# Designing a nanobody against an acyl-CoA dehydrogenase family protein

The target is an acyl-CoA dehydrogenase family protein from Actinomycetes.

Target sequence: MDFTYDDEQKALREAVRGLATKAYGEFENRRRAVAEDPGFDESQWARLAEMGVLGLPFSEDDGGVGAGPVEIGLVCQELGRVLAPEPFLASVVHAGGLVAAAGSPEQRADLLGRLSAGEIVLAAADTSPGGRWSSSAEGVTAAQDGDSWTLTGVRDPVPNGARADYLVVSASLPDGGTGLFVVEGASATRTDYAVFDGSRA

Starting nanobody, numbered sequentially along its chain: QVQLVESGGGLVQAGGSLRLSCAASGITVENYIMAWYRQDPGKQRALVARINIDGSTNYDDSVKGRFTISRDNAKNTVHLQMNSLKPEDTAVYYCNARRLFSRTGYWGQGTQVTVSS

Structure prediction before any mutation:
């Protein structure tokens, strides 16, 4: 087995390279896209979605194709070649990966399906300010309010958090465990970090 | 809904030409691997020509130099120009659209091409 890519992997590289070069080969186009809301070119996000790139790591039942780490690396490499601002790493790899690993079947089908289709952008809010890595969900607490949950606390950093439609948030449960919650981004105060103050989940 | 609609098939004399068209709706042909397949009665569909997302093309050896696949992104159509037709080119021709790594794709209804001697 040599170390070169197979034919499907080469086709992926060339497709993403062509899209990225056409969009951002001119530096002014990138600068304009980053300066405007939502900080990336939504038409390019939609093209990545239609090509199947945003669904690469997810199962077919969840809207994807079940591709592996090599394919993910190829996409990151080609987007990085032109400094494409599209939030593939933060949204698909990180936040989408959390939903794929820990979401209910309903959450996976809904969120990963919509993410794969380019309809939403996700961000992961699983890091506390100034804190060290921890398996616990310190910094955000969850309290049950009837049939819903309320989150309170701070996550920092939250890559792509200021513009994400949904945040995937780790939180401490009342009985001492850790929960993973999907929160509308508008329910949090956001910059490069997210503050939850009674945000419903 | 994704639809692929083939047209341009028919009866033609050997040595003649036909141009098949595949009109797509519900997808953007530029973002898919587009292909033409053909099927003889009782056999599996066989690849004839493919145009990749980057625009590069691949052909079955039996049609190289005679057939040309092309893509018109403005009209969202894919074409197969078939020249120097032979009786063995007689088949139902199908348009296909698929994503990379996908086990599933979209198929048109097929268009009959008949080459008489």
């Amino acid at each position: 087995m040599d170390f070169t890519y197979d034919d499907e992997q080469k086709a992926l590289r060339e497709a993403v390279r062509g899209l990225a070069t056409k969009a951002y080969g001119e530096f002014e186009n990138r600068r304009r896209a980053v300066a405007e809301d939502p900080g990336f070119d939504e038409s390019q996000w939609a093209r990545l979605a239609e090509m199947g790139v945003l669904g690469l790591p997810f199962s077919e039942d969840d809207g994807g194709v079940g591709a592996g780490p090599v394919e993910i690396g190829l996409v990151c490499q080609e987007l990085g070649r032109v400094l494409a601002p599209e939030p593939f790493l933060a949204s698909v790899v990180h936040a989408g990966g959390l939903v794929a690993a820990a979401g209910s079947p309903e959450q996976r089908a809904d969120l990963l399906g919509r993410l794969s289709a380019g309809e939403i952008v996700l961000a992961a809010a699983d890091t506390s300010p100034g804190g060290r890595w921890s398996s616990s969900a310190e910094g955000v607490t969850a309290a049950q309010d009837g049939d819903s949950w309320t989150l309170t606390g701070v996550r920092d950093p939250v890559p792509n958090g200021a513009r994400a439609d949904y945040l995937v948030v780790s939180a401490s449960l009342p009985d001492g465990g850790t929960g993973l919650f999907v929160v509308e981004g508008a329910s949090a105060t956001r910059t490069d970090y997210a503050v939850f103050d009674g945000s419903r989940a | 809904q994704v639809q692929l609609v083939e047209s341009g098939g028919g009866l033609v004399q050997a040595g003649g030409s036909l141009r098949l068209s595949c009109a797509a709706s519900g997808i953007t042909v530029e973002n898919y691997i587009m292909a033409w397949y053909r099927q003889d009665p009782g056999k599996q569909r066989a690849l004839v020509a493919r145009i990749n997302i980057d625009g590069s093309t691949n052909y079955d050896d039996s049609v190289k130099g005679r057939f040309t696949i092309s893509r018109d992104n403005a009209k969202n159509t894919v074409h197969l120009q078939m020249n120097s037709l032979k009786p063995e080119d007689t088949a139902v021709y199908y348009c296909n659209a698929r994503r990379l790594f996908s086990r599933t794709g979209y198929w048109g209804q097929g268009t009959q091409v008949t080459v008489s001697s």

All structures and binding outcomes here are computed by a model rather than measured.

## Across the three binding loops

Do Ile27→Asp in CDR1 and Phe101→Asn in CDR3 compromise binding? Yes, severely, the model predicts. It can no longer place the nanobody with confidence. Ile27 only grazed the target's Glu50, but Phe101 nestled among the target's Glu8, Gln9, Leu12, Leu56, Val65 and Glu71. A small, polar asparagine probably cannot fill that space, though the two mutations share the blame.

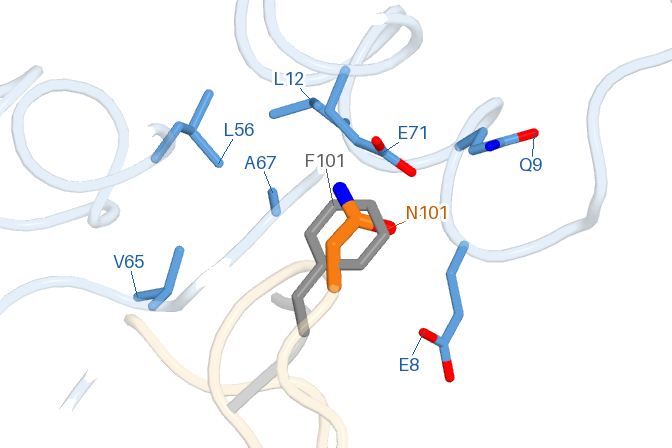
Phe101→Asn near the target's Leu12, Leu56 and Val65, with the old side chain gray, the new one orange and target residues blue. Dashes in these pictures mark polar contacts in a single prediction; the text goes by what most predictions agree on, which may be fewer bonds.

After Ile53→Pro in CDR2 and Arg99→Gln in CDR3, does the nanobody bind more or less tightly? More tightly, by prediction. Gln99 keeps arginine's hydrogen bond to the target's Glu50 backbone, adds one to Ala49, and packs against Gly52 as well as Met51. Pro53 only brushes the target's Ala15, where isoleucine packed. Nearby, the binder's Ile33 and Arg50 engage the target's Glu8, and Asn52 meets its Ala11, suggesting a better overall seating. This design becomes the parent, the best so far and the basis for the next round.

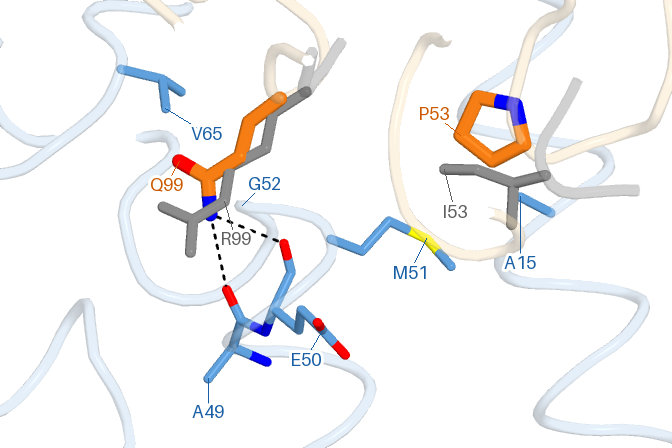
Arg99→Gln and Ile53→Pro, with the target's Ala15, Ala49, Glu50 and Met51.

What happens if we go with Ile33→Val in CDR1 and Pro53→Thr? Predicted binding gets much weaker. The shorter valine no longer reaches the target's Glu8, and threonine barely meets its Ala15. The binder's Arg50 salt bridge and the packing of Asn52 and Asp54 on the target's Ala11 also vanish. Lost reach or a more flexible loop could be responsible.

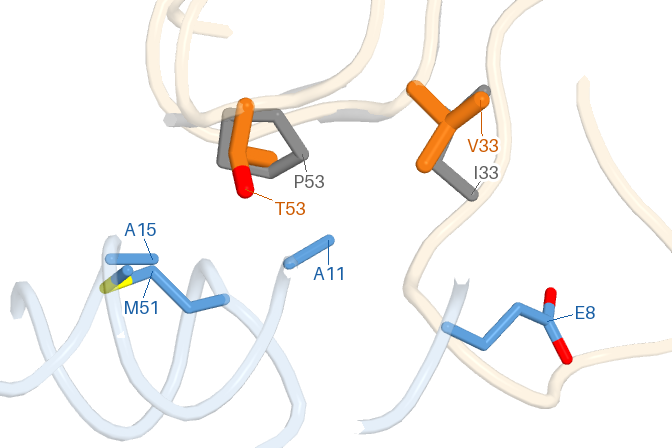
Pro53→Thr and Ile33→Val, with the target's Glu8, Ala11 and Ala15.

Do Tyr32→His in CDR1 and Asp54→Glu in CDR2 compromise binding? Yes, the prediction is weaker. Both keep their target partners: Glu50 for position 32, and Ala11, Glu14 and Ala15 for position 54. The visible losses lie elsewhere, as the binder's Ile33, Arg50 and Leu100 let go of the target's Glu8.

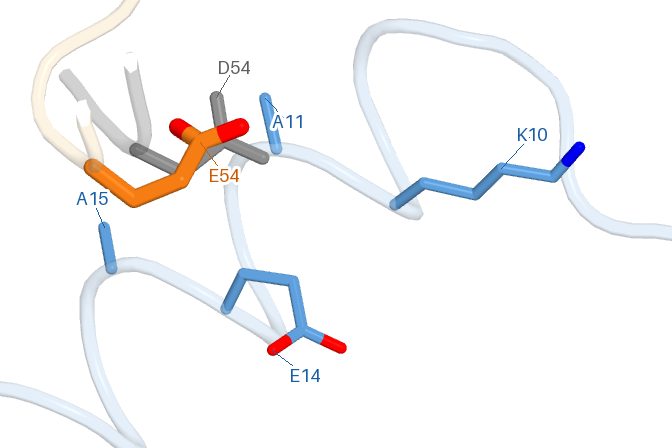
Asp54→Glu beside the target's Ala11, Glu14 and Ala15.

## CDR2 and the helix around Asp7

After Asn58→Asp, is the grip tighter or looser? Far looser, according to the model. Asn58 hydrogen-bonded to the target's Asp7, whereas aspartate makes no lasting contact. Swapping a hydrogen-bond donor for a negative charge plausibly pushes this edge away, and the binder's Ile33, Arg50 and Asn52 lose contacts too.

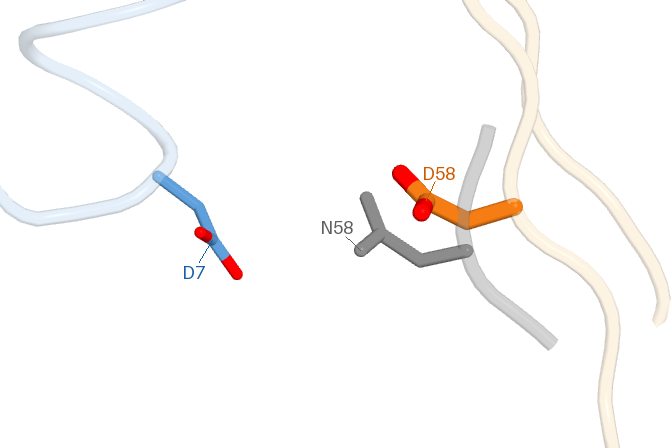
Asn58→Asp and the target's Asp7.

What happens if we combine Asn52→Leu with Asn58→Asp? Predicted binding improves. Asn52 packed on the target's Ala11, and leucine covers both Ala11 and Glu8. Asp58 sits near the like-charged Asp7, while the binder's Glu30 gains a salt bridge to the target's Arg47. Since Asp58 alone was so costly, leucine earns the credit, probably by adding nonpolar packing against the helix. Both mutations pass into the new parent.

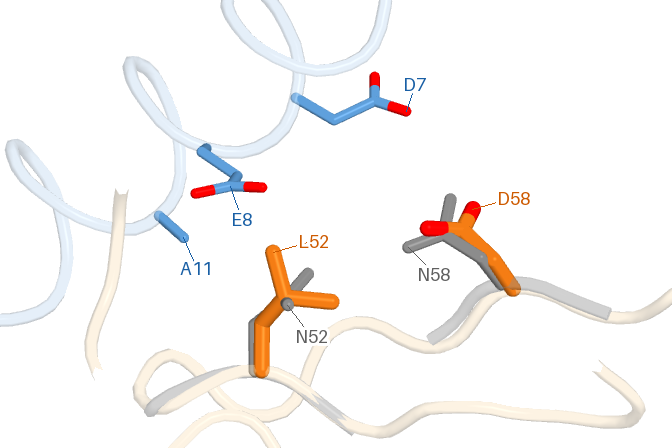
Asn52→Leu and Asn58→Asp, with the target's Asp7, Glu8 and Ala11.

## CDR1, CDR3 and the surface around Met51

Does Asn31→Leu in CDR1 compromise binding? No, it is predicted to strengthen it. Leucine gives up a hydrogen bond to the target's Glu50, keeps the packing on Glu50 and Met51, and reaches Arg47. The binder's Leu100 now touches Met51 too. Methionine and the carbon stems of charged side chains seem to offer a good bed for leucine. Leu31 joins the parent.

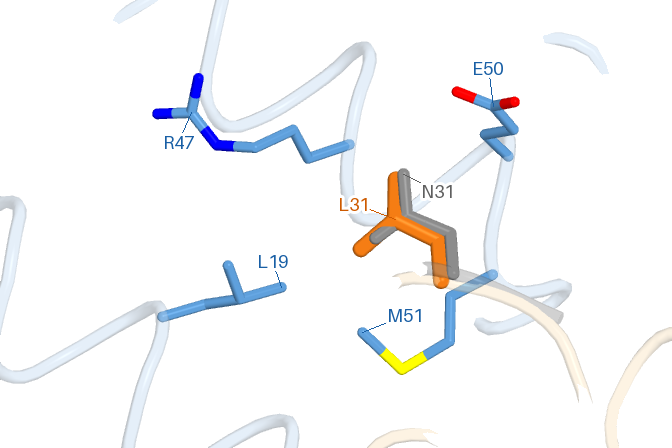
Asn31→Leu against the target's Arg47, Glu50 and Met51.

After Tyr59→Val in CDR2 and Leu100→Val in CDR3, does the nanobody hold more or less tightly? Less tightly, the model suggests. Position 59 has no stable target contact either way. Leu100 spanned the target's Glu8, Ala11, Leu12 and Met51, but valine reaches only Ala11 and Leu12, so it may be too short to bridge the two helices. The binder's Arg50 also loses its salt bridge, which by now is with the target's Asp7.

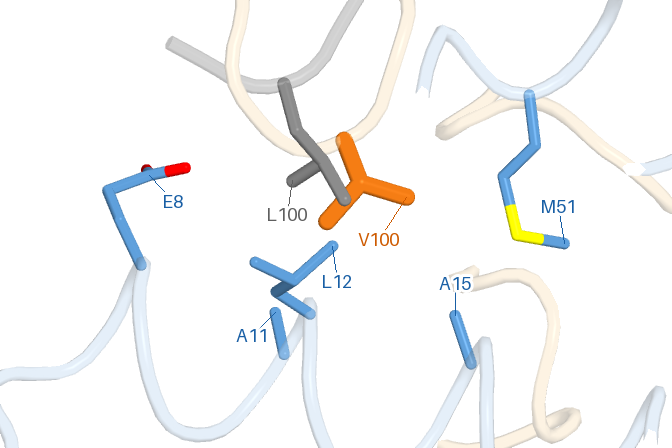
Leu100→Val among the target's Glu8, Ala11, Leu12 and Met51.

What happens if we pair Leu31→Ile with Leu100→Val? Predicted binding drops sharply. Val100 sheds the same contacts as before, while Ile31 keeps all of leucine's target partners. Isoleucine branches closer to the backbone and may fit less comfortably, but the contacts don't explain the steeper fall.

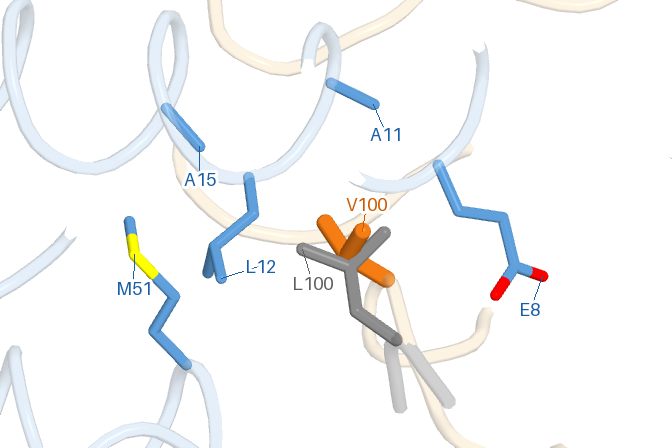
Leu100→Val, with the target's Glu8, Leu12, Ala15 and Met51.

Do Tyr32→Glu and Pro53→Thr compromise binding? Yes, heavily, in the prediction. Tyrosine packed against the target's Glu50, and glutamate puts a like charge there instead. Thr53 gains a hydrogen bond to the target's Ala11 backbone, where proline merely skimmed Ala15. Repulsion is a plausible culprit, although threonine has now appeared in two much weaker designs.

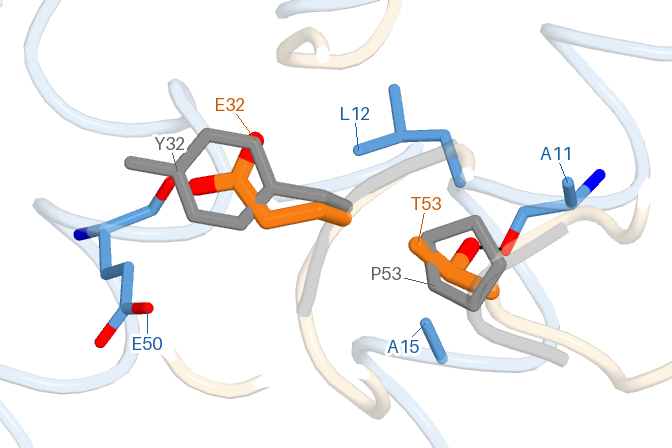
Pro53→Thr and Tyr32→Glu, with the target's Ala11, Ala15 and Glu50.

## CDR3 beside Glu60

After Ser102→Thr and Arg103→Asn, is binding tighter or looser? Apparently neither, as the prediction hardly moves. Ser102 and the backbone of Arg103 both hydrogen-bonded to the target's Glu60. Thr102 instead packs on Glu60 and Val65, and Asn103 makes only glancing contact. Those bonds look dispensable, and the parent stays.

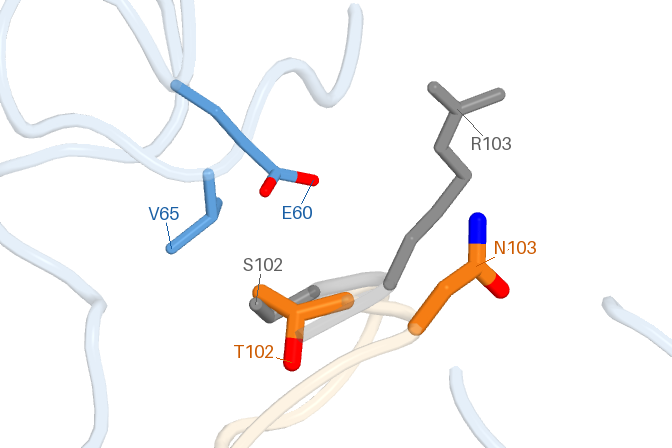
Ser102→Thr and Arg103→Asn, with the target's Glu60 and Val65.

What happens if we go with Arg103→Ser alone? Very little, in the model. Serine keeps the backbone hydrogen bond to the target's Glu60 and adds one from its side chain. Exposed polar groups can bond to water just as well, which may be why this earns no place in the parent.

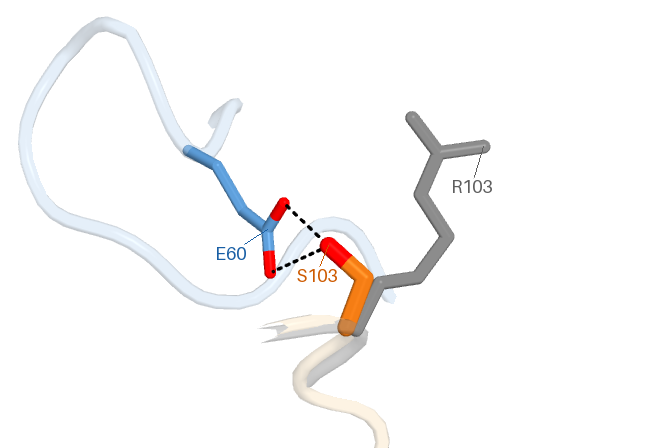
Arg103→Ser beside the target's Glu60.

## The Leu12 pocket and the neighboring Glu50 patch

Do Tyr59→Asp and Phe101→Tyr compromise binding? Yes, it is predicted to weaken. Position 59 still stays off the target. Tyr101 keeps phenylalanine's packing and adds hydrogen bonds to the target's Glu71 and Gln9 backbone, but the binder's Leu100 slips off the target's Met51. This round cannot separate the two mutations.

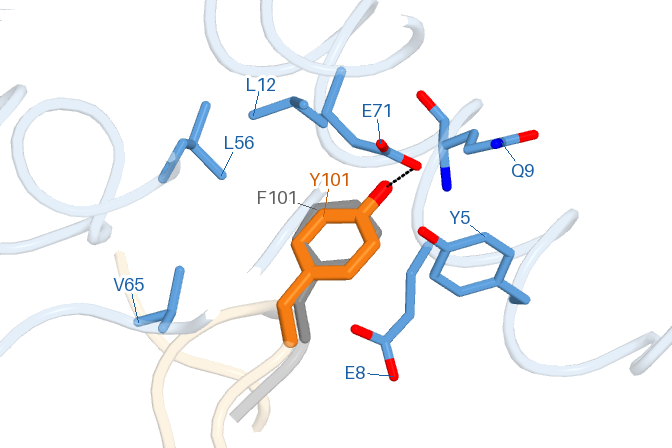
Phe101→Tyr among the target's Gln9, Leu12, Leu56 and Glu71.

After Thr28→Ser and Leu31→Phe in CDR1, does the nanobody bind more or less tightly? About equally, by prediction. Serine preserves both of threonine's hydrogen bonds to the target's Glu50. Phe31 adds the target's Leu19 to leucine's partners, while the binder's Leu100 loses the target's Met51. Gain and loss may cancel, and the parent is unchanged.

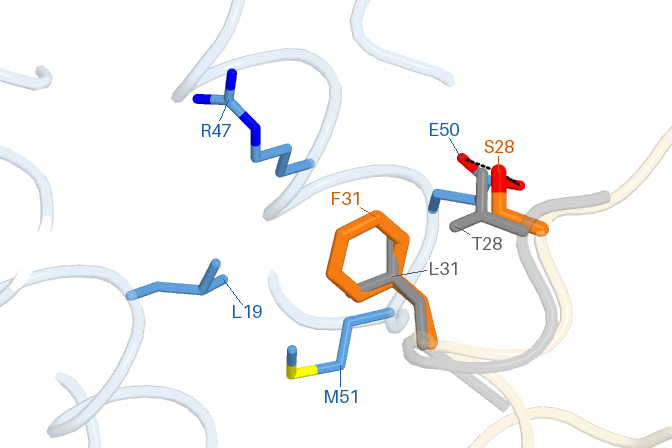
Leu31→Phe and Thr28→Ser, with the target's Leu19, Arg47, Glu50 and Met51.

What happens if we go with Gln99→Trp and Phe101→Met? Predicted binding weakens. Tryptophan keeps glutamine's contacts, but methionine loses the target's Tyr5, Leu12 and Leu56, suggesting that a flexible chain fills this pocket less well than a flat ring. CDR1 also loosens its hold on the target's Glu50, so either mutation could contribute.

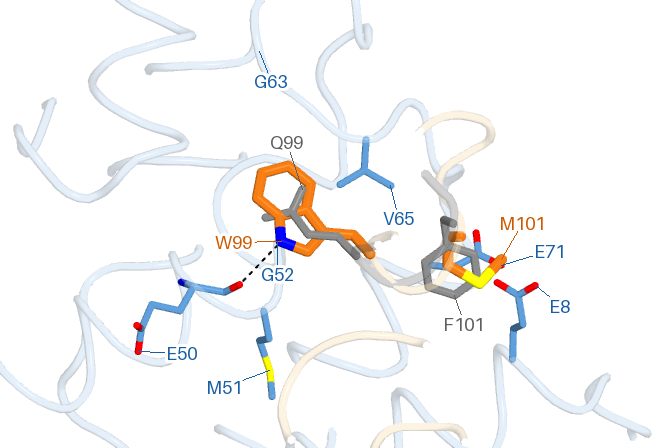
Phe101→Met and Gln99→Trp, with the target's Glu8, Met51, Val65 and Glu71.

Does Phe101→Tyr compromise binding on its own? Yes, the model again predicts a loss. Tyrosine forms the same extra hydrogen bonds to the target's Gln9 and Glu71, but no longer packs on Tyr5 or Gln9. The binder's Ile33 and Leu100 lose the target's Glu8 and Met51, respectively. Accommodating the hydroxyl probably costs more than its bonds repay.

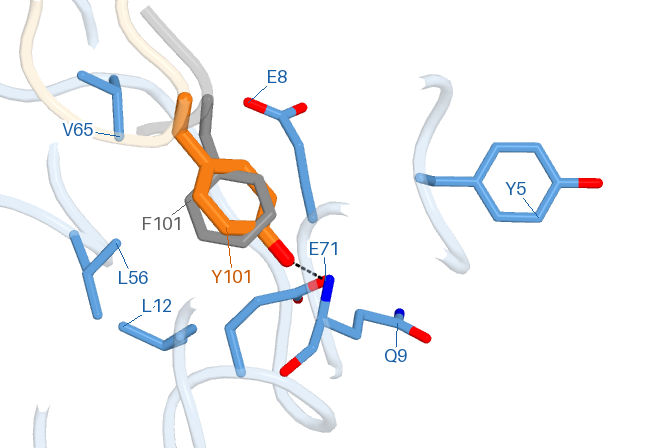
Phe101→Tyr, with the target's Tyr5, Gln9, Leu12 and Glu71.

## What this target wants

The best design carries Asn31→Leu, Asn52→Leu, Ile53→Pro, Asn58→Asp and Arg99→Gln. It has a confidently modelled interface and is predicted to bind far better than the starting nanobody.

Its sequence: QVQLVESGGGLVQAGGSLRLSCAASGITVELYIMAWYRQDPGKQRALVARILPDGSTDYDDSVKGRFTISRDNAKNTVHLQMNSLKPEDTAVYYCNARQLFSRTGYWGQGTQVTVSS

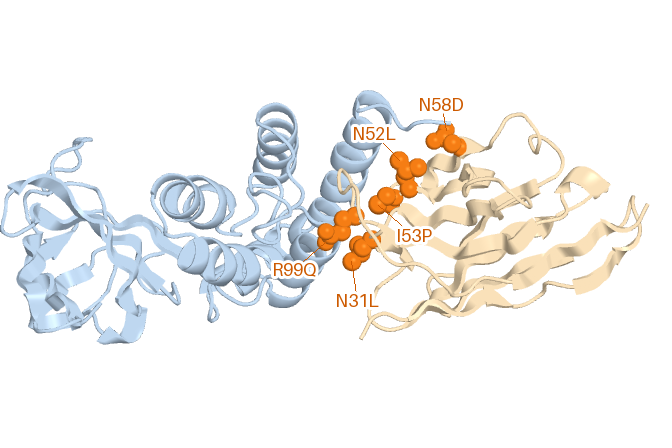
The final complex, with the target pale blue, the nanobody pale orange and the mutated side chains as orange spheres.

The predictions favor well-fitted nonpolar side chains, even on this acidic surface. The binder's Phe101 fills the pocket lined by the target's Leu12 and Leu56, and Leu100 bridges the target's Leu12 and Met51. Leucines at binder positions 31 and 52 have the most direct support, packing on the target's Met51 and Ala11 patches, respectively. Pro53 and Gln99 are favored as a pair.

Around that core, the best design keeps a small hydroxyl residue at 28 and tyrosine at 32 against the target's Glu50, with Ile33 and Arg98 on its Glu8 and Arg50 on its Asp7. Binder positions 102 and 103 tolerate the polar swaps tried.

The predictions argue against tyrosine at 101 and, less directly because they came with other mutations, against asparagine or methionine there, valine at 33 or 100, and threonine at 53. New negative charges facing the target's Asp7 or Glu50 look risky, and Asp58 is tolerated only once Leu52 is present. Extra hydrogen bonds alone are no promise of tighter predicted binding.